Designing an antibody against an OmpA family protein

A tryptophan on a helix is the most distinctive residue of the site examined here, on a bacterial OmpA family protein. Its indole ring offers both a broad nonpolar face and a hydrogen-bond donor. The binder is an antibody Fv, a pair of heavy-chain and light-chain variable domains. All structures and rankings are predictions, and none has been checked by experiment.

The target sequence is: MDGGHLIEGHTDNVGNPVSNQQLSEKRAQSVKDWLVISSNVPEGRFEVKGLGDTKPIADNQTEDGKAKNRRVEIILIPSATQ

The starting antibody is: VH: QVQLVQSGPEVKKPGASVKVSCKASGYTFTRFGISWVRQAPGQGLEWLGWINPKNGNTNYAQKFQGRVTMTTDTSTSTASMELRSLRSDDTAVYYCARFYNRSLGGGGSSGAPIFFPWGQGTLVTVSS VL: DIQMTQSPVSLSASVGDRVTITCRASQSIDYYLNWYQQKPGRAPKLLIYYAYDSVTGGPSRFSGRGSETEFSLTISSLQPEDFATYYCQQYEELPWTFGQGTKLEIK

Here is the predicted structure of the unmutated complex.
């Protein structure tokens, strides 16, 4: 299967939403760049998306929760199989 | 596996030139840039410039502009760096290093000049 | 040119110690900072990119922090293989520049 990868950046809720959006996108792009050079996979197999603080997975009221929300997710996008 | 293998040590006199080669293997040579970085004995690292093997475009640090020429040969997957008008303070280990260049040498938001892998280094000694 | 200044220049520590090395940029470099490890006679090895992010398969005891002009590398529990020289490198603008290095020695 030769699908693609979506790289999503996420932040905690510290700072303003515009800055968090930009940071999440830049961080996701940096992860893409590392994967391209370390894996030799063509860059076209990766897409980047920053989501700022809009998709928390833990409680932003705690330091442990903020740490979990500061993350980059790599999502496999399957090839069209139809 | 990705490798950069460099040519052997050189001893030169002031005023001469040196050419260091860097043979790449394990990847498509034209997909990544090659940077050159040097390290004088007991000192830190200094970037000299990069070359894009796909199109031959270069960017040289201003300090070396006019003295350095970087070239590639895609048929042999080899990058070369020539440094002219050598001085004693050019004594250093010279490294080639591969980098990914989304925008051909920009920094910051336009590129991620992460060096991976590095060649083993080539000692160039300049003495009278 | 952006000057990168590391501190300390050298450091003695024991296996198991927690160590922090700092790097200061002469102007803002956002998060565009790498950390390298170099052992004698070897080429530098990338540990951390984008100020925070560990290379794939790298040891989890290395962590990076900071932004703008002030950055640090922390080793949470030193191992024998961690005694080396560490360099920061900025990539915000050309020429790409390195710190002068921090030598970490066994006490």
């Amino acid at each position: 299967m030769d699908g693609g990868h979506l790289i999503e950046g996420h932040t905690d809720n510290v700072g303003n939403p515009v800055s968090n959006q930009q940071l999440s996108e830049k961080r996701a792009q940096s992860v893409k760049d590392w994967l391209v050079i370390s894996s030799n996979v063509p860059e076209g197999r990766f897409e980047v998306k920053g989501l700022g603080d809009t998709k928390p997975i833990a409680d932003n009221q705690t330091e442990d929760g903020k740490a979990k929300n500061r993350r980059v997710e790599i999502i496999l996008i399957p090839s069209a199989t139809q | 596996q990705v490798q950069l293998v460099q040519s052997g040590p050189e001893v030169k006199k002031p005023g001469a030139s040196v050419k260091v080669s860097c043979k790449a293997s394990g990847y498509t040579f034209t997909r990544f840039g090659i940077s050159w970085v040097r390290q004088a004995p007991g000192q830190g690292l200094e970037w000299l410039g990069w070359i894009n093997p796909k199109n031959g475009n270069t960017n040289y640090a201003q300090k070396f502009q006019g003295r350095v020429t970087m070239t590639t040969d895609t048929s042999t997957s080899t990058a070369s760096m020539e440094l002219r008008s050598l001085r004693s303070d050019d004594t250093a280990v010279y490294y080639c290093a591969r980098f990914y260049n989304r925008s051909l040498g920009g920094g910051g938001s336009s590129g991620a000049p992460i060096f991976f892998p590095w060649g083993q280094g080539t000692l160039v000694t300049v003495s009278s | 040119d952006i000057q990168m200044t590391q501190s300390p220049v050298s450091l003695s520590a024991s296996v198991g110690d927690r160590v922090t090395i700092t790097c200061r940029a002469s102007q803002s470099i956002d998060y565009y900072l790498n950390w390298y490890q170099q052992k004698p006679g070897r080429a530098p090895k990338l540990l951390i990119y984008y100020a925070y992010d560990s290379v794939t398969g790298g040891p989890s005891r290395f962590s990076g922090r900071g932004s703008e002009t002030e950055f640090s590398l922390t080793i949470s529990s030193l191992q024998p293989e961690d005694f080396a020289t560490y360099y920061c490198q900025q990539y915000e603008e050309l020429p790409w520049t390195f710190g002068q290095g921090t030598k970490l020695e066994i006490k």

Numbering runs sequentially along each chain, without an antibody scheme. At the start, target Trp34 lies among heavy-chain Ile114 and Phe116 and light-chain Leu46, Tyr49, Val55 and Thr56. The light chain also covers target Leu23, Lys26, Arg27 and Ser30, while the heavy chain reaches target Asp33, Val36, Ile37, Asn40 and Glu43. Each candidate is made from, and compared with, the parent sequence, meaning the best design so far.

The first candidate is heavy-chain Arg98→Tyr + light-chain Thr56→Val. The arginine hydrogen-bonds to target Asn40 and the Ile37 backbone, and the threonine rests against target Trp34 and hydrogen-bonds to it. This candidate ranks far lower, with no reliable binding pose. Lost hydrogen bonds are a plausible cause, though either mutation could be responsible.

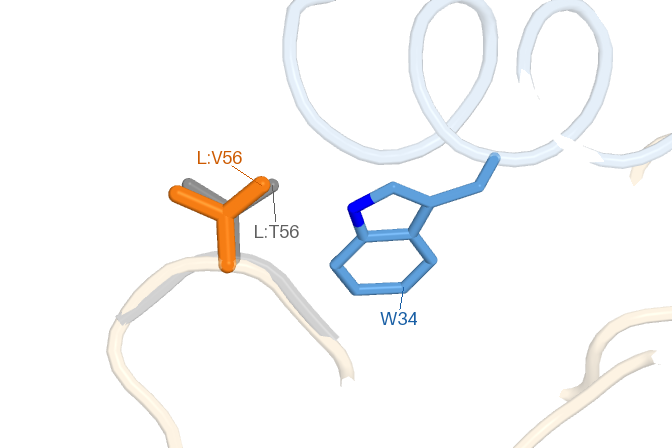
Light-chain Thr56→Val is overlaid on the parent pose beside target Trp34, with the old side chain gray, the new one orange and the target blue. These views use one predicted model apiece and draw its polar contacts as dashes; the text follows the consensus of the predictions, so the two can differ.

Light-chain Tyr52→Gln + Asp53→Asn alters the CDR-L2 loop, where the tyrosine grazes target Arg27 and the aspartate forms a salt bridge with it. The pair ranks higher and becomes the parent sequence. The glutamine still only brushes Arg27, while the asparagine hydrogen-bonds to target Ser30. That bond may help offset both the lost salt bridge and a new approach of like charges, light-chain Arg65 and target Arg70.

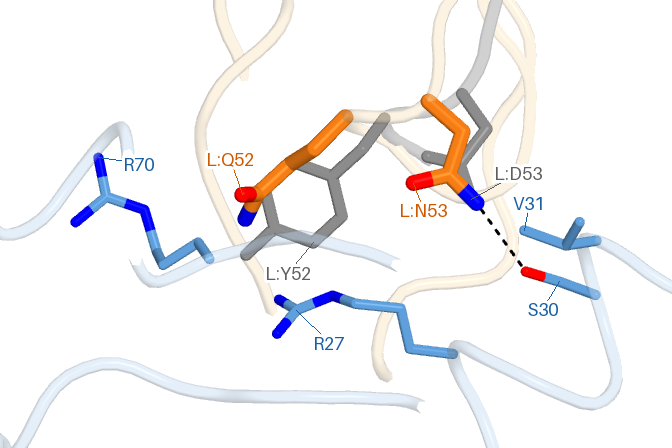
Light-chain Tyr52→Gln + Asp53→Asn is shown with target Arg27, Ser30, Val31 and Arg70.

In CDR-L1, light-chain Asp30→Phe + Tyr31→Gly replaces a salt bridge to target Lys26 and a ring lying against target Leu23. The result ranks far worse, and its placement on the target is uncertain. Phenylalanine cannot pair with a charge and glycine has no side chain to pack, so this edge probably loses its hold.

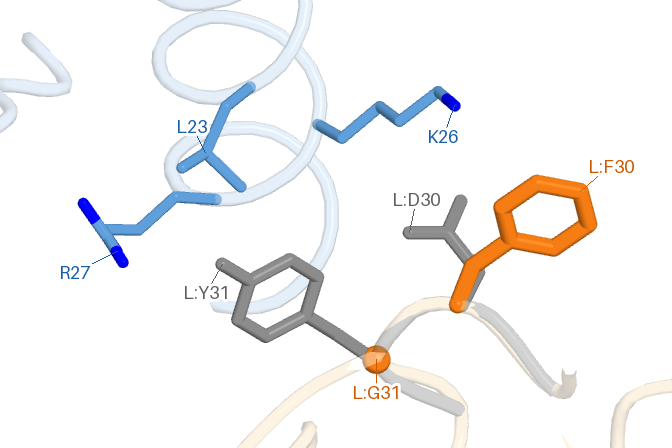
Light-chain Asp30→Phe + Tyr31→Gly is overlaid on the parent pose near target Leu23, Lys26 and Arg27.

Next comes heavy-chain Phe32→Leu + Tyr100→Pro + Ala112→Ser + light-chain Gln52→Ser. Both rings touch target Val36 and Ile37, and the tyrosine also meets target Asp33 and hydrogen-bonds to Glu43. The alanine contacts target Asp33, and the glutamine skims Arg27. The candidate ranks far lower and yields no dependable pose. Proline is a natural suspect, since it removes a well-connected ring and constrains the CDR-H3 backbone, but its effect is not isolated.

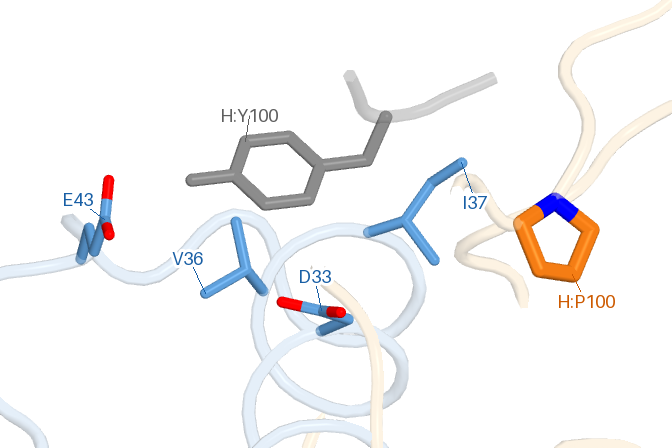
Heavy-chain Tyr100→Pro is overlaid on the parent pose among target Asp33, Val36, Ile37 and Glu43.

Heavy-chain Pro113→Ala + Phe116→Tyr changes a proline with no lasting target contact and a ring that meets target Trp34 and Ser38. This ranks better, and both mutations are carried forward. The tyrosine lies against target Trp34 and Ile37, while the alanine makes no consistent contact. Some packing disappears elsewhere, including that of heavy-chain Ile114 with target Trp34, so the contacts do not readily explain the gain.

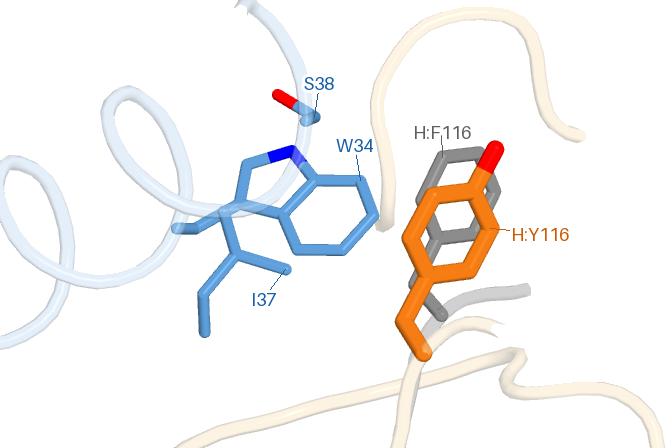
Heavy-chain Phe116→Tyr is shown with target Trp34, Ile37 and Ser38.

Heavy-chain Gly26→Thr + Phe32→Met + Ile114→Trp + Tyr116→Met spans CDR-H1 and CDR-H3. The glycine backbone hydrogen-bonds to target Asn40. The other residues surround target Ile37, with the phenylalanine also reaching Val36 and the tyrosine Trp34. Together the mutations rank far worse, leaving no trustworthy pose. Reshaping so many neighbors at once may spoil the fit around Ile37.

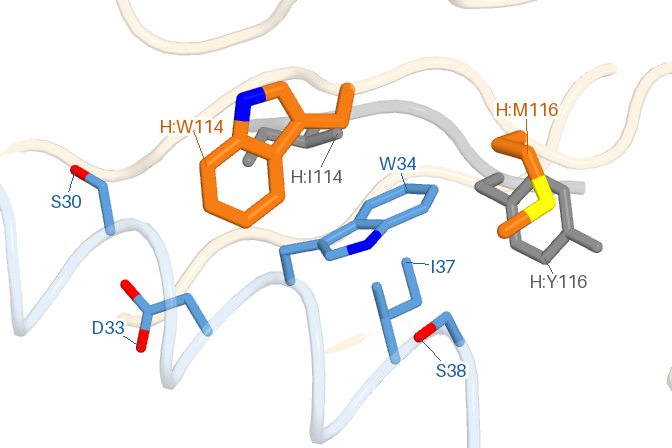
Heavy-chain Ile114→Trp + Tyr116→Met appears with target Ser30, Asp33, Trp34, Ile37 and Ser38.

Heavy-chain Phe32→Tyr adds a hydroxyl to the ring beside target Val36 and Ile37. It ranks about the same, so the parent sequence stays. The tyrosine keeps that packing and hydrogen-bonds to the Val36 backbone. Heavy-chain Arg98 and Tyr100 gain contacts too, but heavy-chain Arg31 loses a salt bridge that it makes with target Glu43 in the parent. The gains and losses may cancel.

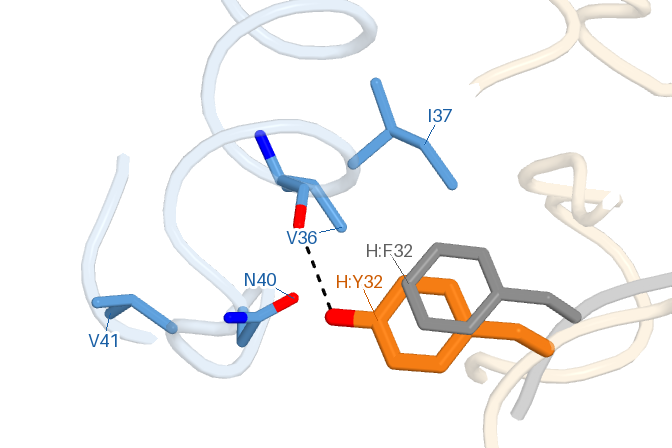
Heavy-chain Phe32→Tyr is shown with target Val36, Ile37, Asn40 and Val41.

Heavy-chain Arg31→Met + light-chain Thr56→Tyr replaces the arginine paired with target Glu43 and the threonine hydrogen-bonded to target Trp34. The candidate ranks far lower. The methionine finds no stable contact, and the tyrosine hardly reaches Trp34. Either loss could matter, although both candidates that replace this threonine fare badly, which suggests that a small hydroxyl-bearing residue suits the position.

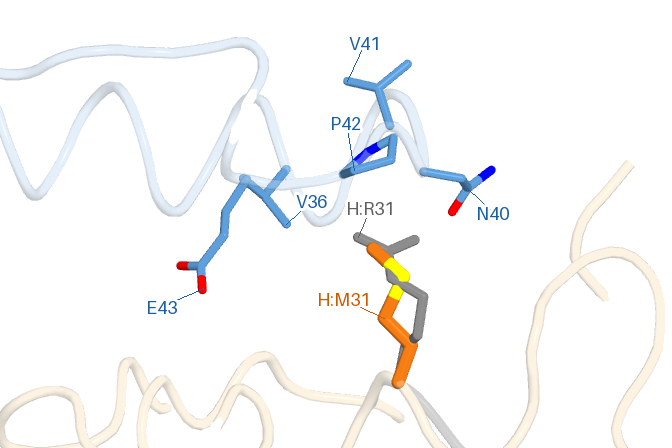
Heavy-chain Arg31→Met appears near target Val36, Asn40 and Glu43.

Heavy-chain Phe32→Leu, now alone, exchanges the ring against target Val36 and Ile37 for a smaller, branched side chain. It ranks higher and joins the parent sequence. The leucine keeps the Ile37 contact, and heavy-chain Tyr100 gains packing against target Glu43, perhaps because the loops have more room to settle. The salt bridge from heavy-chain Arg31 to Glu43 disappears again, so it seems dispensable.

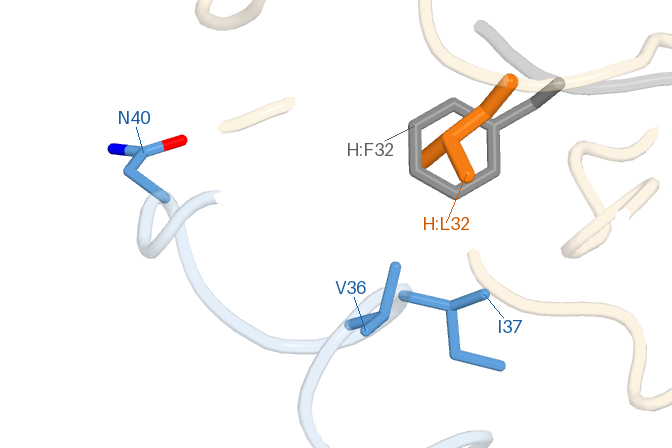
Heavy-chain Phe32→Leu is shown with target Val36, Ile37 and Asn40.

The next candidate is heavy-chain Gly26→Tyr + Ala112→Ser + light-chain Tyr50→Phe + Val55→Ile. On the target, the glycine now only grazes Asn40, the alanine touches Asp33, the tyrosine covers Lys26 and Ser30, and the valine meets Trp34. The combination ranks better, and all four mutations are kept.

Heavy-chain Tyr26 makes a backbone hydrogen bond to target Asn40, and heavy-chain Ser112 adds a hydrogen bond to target Asp33. Light-chain Phe50 extends its packing to target Arg27, and light-chain Ile55 stays against target Trp34. These changes may together outweigh the lost contact between heavy-chain Tyr100 and target Ile37, but none can be credited alone.

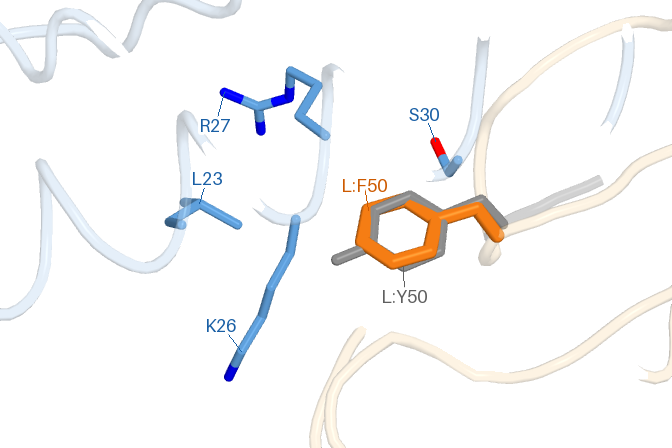
Light-chain Tyr50→Phe is shown with target Leu23, Lys26, Arg27 and Ser30.

In heavy-chain Tyr100→Gln + light-chain Asn53→Arg, the outgoing tyrosine lies across target Asp33, Val36 and Glu43 and hydrogen-bonds to Glu43, while the asparagine bonds to target Ser30. This candidate ranks far worse and cannot be placed reliably. Glutamine probably cannot replace the ring's broad surface, and the arginine may be repelled by target Arg27.

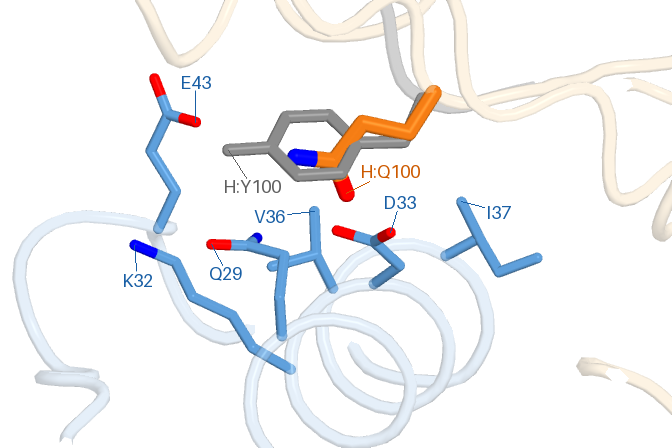
Heavy-chain Tyr100→Gln is overlaid on the parent pose near target Asp33, Val36, Ile37 and Glu43.

Heavy-chain Ser112→Asp changes only the serine that touches and hydrogen-bonds to target Asp33. It ranks lower. The new carboxylate sits close to that of Asp33, so repulsion in place of a hydrogen bond is the likely reason. Packing also shifts elsewhere: some contacts are gained, but heavy-chain Ile114 and Tyr116 both lose touch with target Ile37.

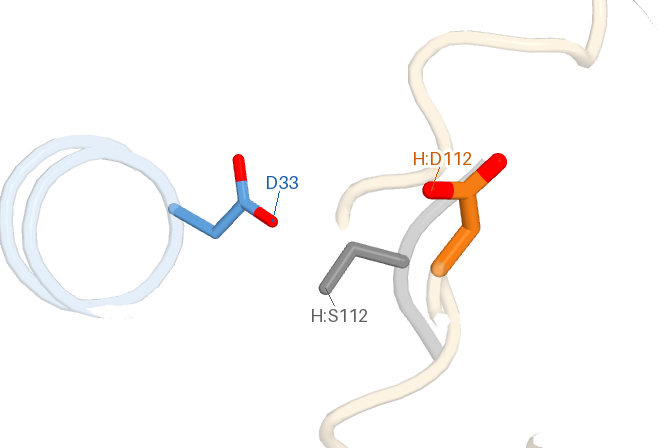
Heavy-chain Ser112→Asp appears beside target Asp33.

Heavy-chain Arg102→Leu + Tyr116→Ile replaces an arginine that leans on target Gln29 and forms a salt bridge with Asp33, along with the ring over target Trp34, Ile37 and Ser38. The pair ranks far lower. The leucine has no regular partner, while the isoleucine retains Trp34 and Ile37 but misses Ser38. The lost charge pair and the smaller packing surface may both contribute.

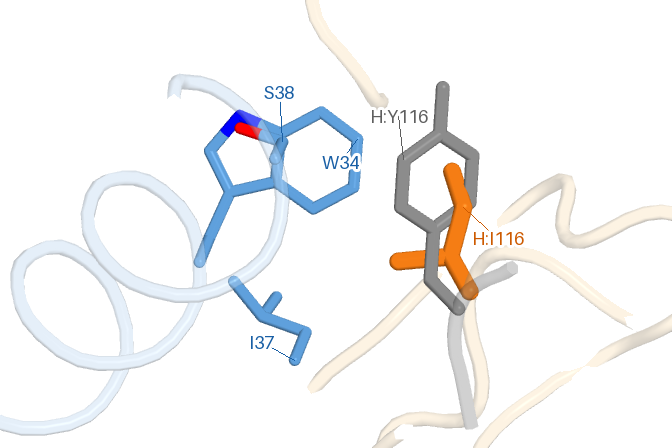
Heavy-chain Tyr116→Ile is shown with target Trp34, Ile37 and Ser38.

Heavy-chain Leu32→Phe + light-chain Phe50→Val changes the leucine on target Ile37 and the ring spanning target Lys26, Arg27 and Ser30. It ranks far worse, and no convincing pose emerges. Earlier parents hold a pose with heavy-chain Phe32, so suspicion falls more on the valine, which is probably too short to cover that stretch of helix.

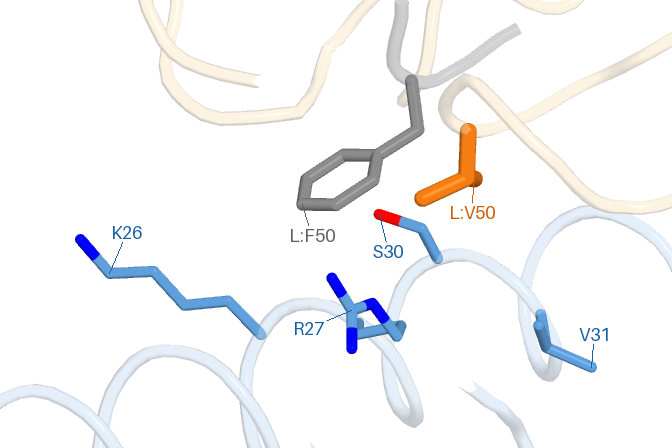
Light-chain Phe50→Val appears with target Lys26, Arg27, Ser30 and Val31.

Another candidate combines heavy-chain Arg98→Ile + Tyr100→Gly + Tyr116→Arg + light-chain Asp30→Gln. On the target, these residues respectively engage the Ile37 backbone, the patch from Asp33 to Glu43, the surface around Trp34, and Lys26. The set ranks far lower, with its pose unresolved. So much packing and polar bonding is altered that no single cause can be identified.

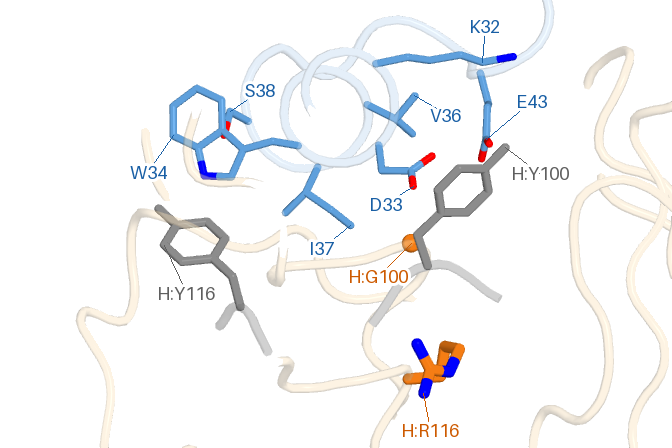
Heavy-chain Tyr100→Gly + Tyr116→Arg is shown with target Asp33, Trp34, Val36, Ile37, Ser38 and Glu43.

Heavy-chain Tyr100→Asp + light-chain Phe50→Asn substitutes small polar residues for the ring on target Asp33, Val36 and Glu43 and the ring on target Lys26, Arg27 and Ser30. The result ranks far worse and lacks a reliable pose. Both changes probably sacrifice packing, and the aspartate would bring negative charge to an already acidic patch.

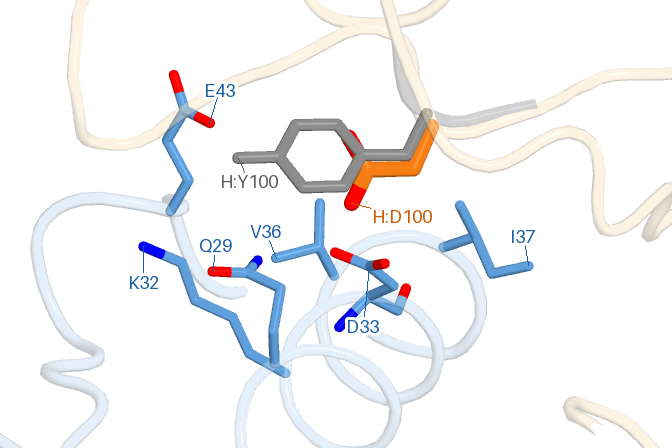
Heavy-chain Tyr100→Asp is overlaid on the parent pose near target Asp33, Val36, Ile37 and Glu43.

Heavy-chain Tyr116→His + light-chain Tyr31→Arg replaces one tyrosine against target Trp34, Ile37 and Ser38 and another against target Leu23. This candidate ranks lower. The histidine keeps Trp34 and Ile37, and the arginine still touches Leu23 but comes close to target Arg27. That repulsion may outweigh new hydrogen bonds from heavy-chain Arg31 to the target backbone, although the histidine could share the blame.

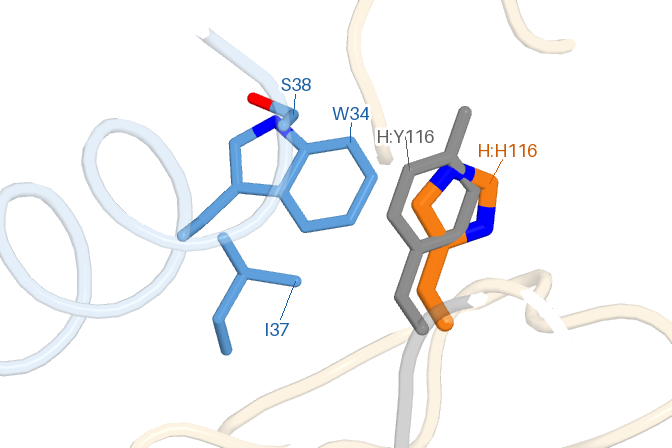
Heavy-chain Tyr116→His appears with target Trp34, Ile37 and Ser38.

Heavy-chain Tyr116→Phe removes just the hydroxyl from the ring on target Trp34, Ile37 and Ser38. It ranks about level with the parent sequence, which is retained. Phenylalanine makes the same contacts, so the ring appears to do the work. The earlier gain from heavy-chain Pro113→Ala + Phe116→Tyr may therefore owe something to the alanine, though the surrounding sequence has since changed.

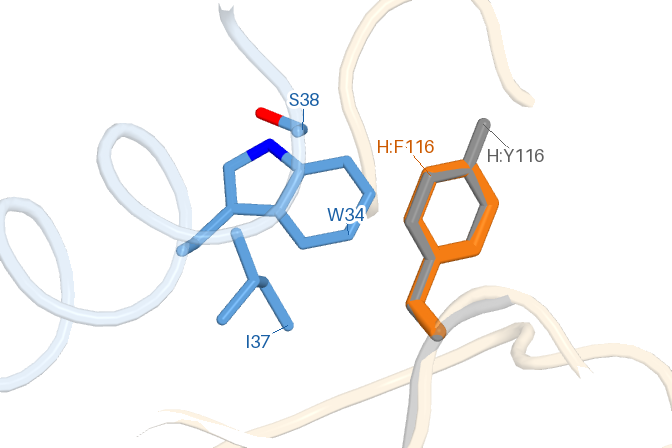
Heavy-chain Tyr116→Phe is shown with target Trp34, Ile37 and Ser38.

The best design overall carries heavy-chain Gly26→Tyr + Phe32→Leu + Ala112→Ser + Pro113→Ala + Phe116→Tyr and light-chain Tyr50→Phe + Tyr52→Gln + Asp53→Asn + Val55→Ile. It ranks far higher than the starting antibody, and its interface is predicted with confidence.

Its sequence is: VH: QVQLVQSGPEVKKPGASVKVSCKASYYTFTRLGISWVRQAPGQGLEWLGWINPKNGNTNYAQKFQGRVTMTTDTSTSTASMELRSLRSDDTAVYYCARFYNRSLGGGGSSGSAIFYPWGQGTLVTVSS VL: DIQMTQSPVSLSASVGDRVTITCRASQSIDYYLNWYQQKPGRAPKLLIYFAQNSITGGPSRFSGRGSETEFSLTISSLQPEDFATYYCQQYEELPWTFGQGTKLEIK

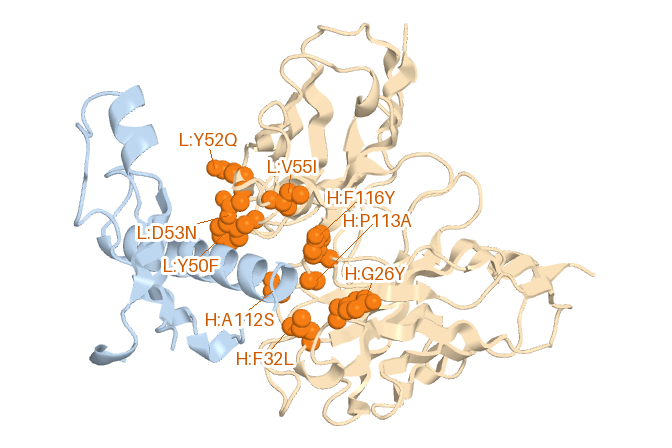
The whole final complex is shown with the target pale blue, the antibody pale orange and the side chains that differ from the start as orange spheres.

The predictions favor a binder that encloses target Trp34 and Ile37 in nonpolar side chains. Around Trp34 these are light-chain Leu46, Tyr49 and Ile55 and either tyrosine or phenylalanine at heavy-chain 116, with light-chain Thr56 supplying a hydrogen bond. Around Ile37, heavy-chain Ile114 adds packing, heavy-chain Arg98 bonds to the backbone, and leucine is preferred to an aromatic ring at heavy-chain 32.

On either side, the predictions favor rings for coverage and polar groups that complement the target. Heavy-chain Tyr100, Arg102 and Ser112 offer a ring, a positive charge and hydroxyls to the acidic patch of target Asp33 and Glu43. Toward the basic end, light-chain Asp30 pairs with target Lys26, light-chain Tyr31 and Phe50 cover the helix, and light-chain Asn53 bonds to target Ser30.

The changes to avoid are an acid beside target Asp33, added positive charge near target Arg27, and loss of the rings at heavy-chain 100 and 116 or light-chain 31 and 50. Only the first of these warnings rests on an isolated mutation; the others are inferred from mutations made together.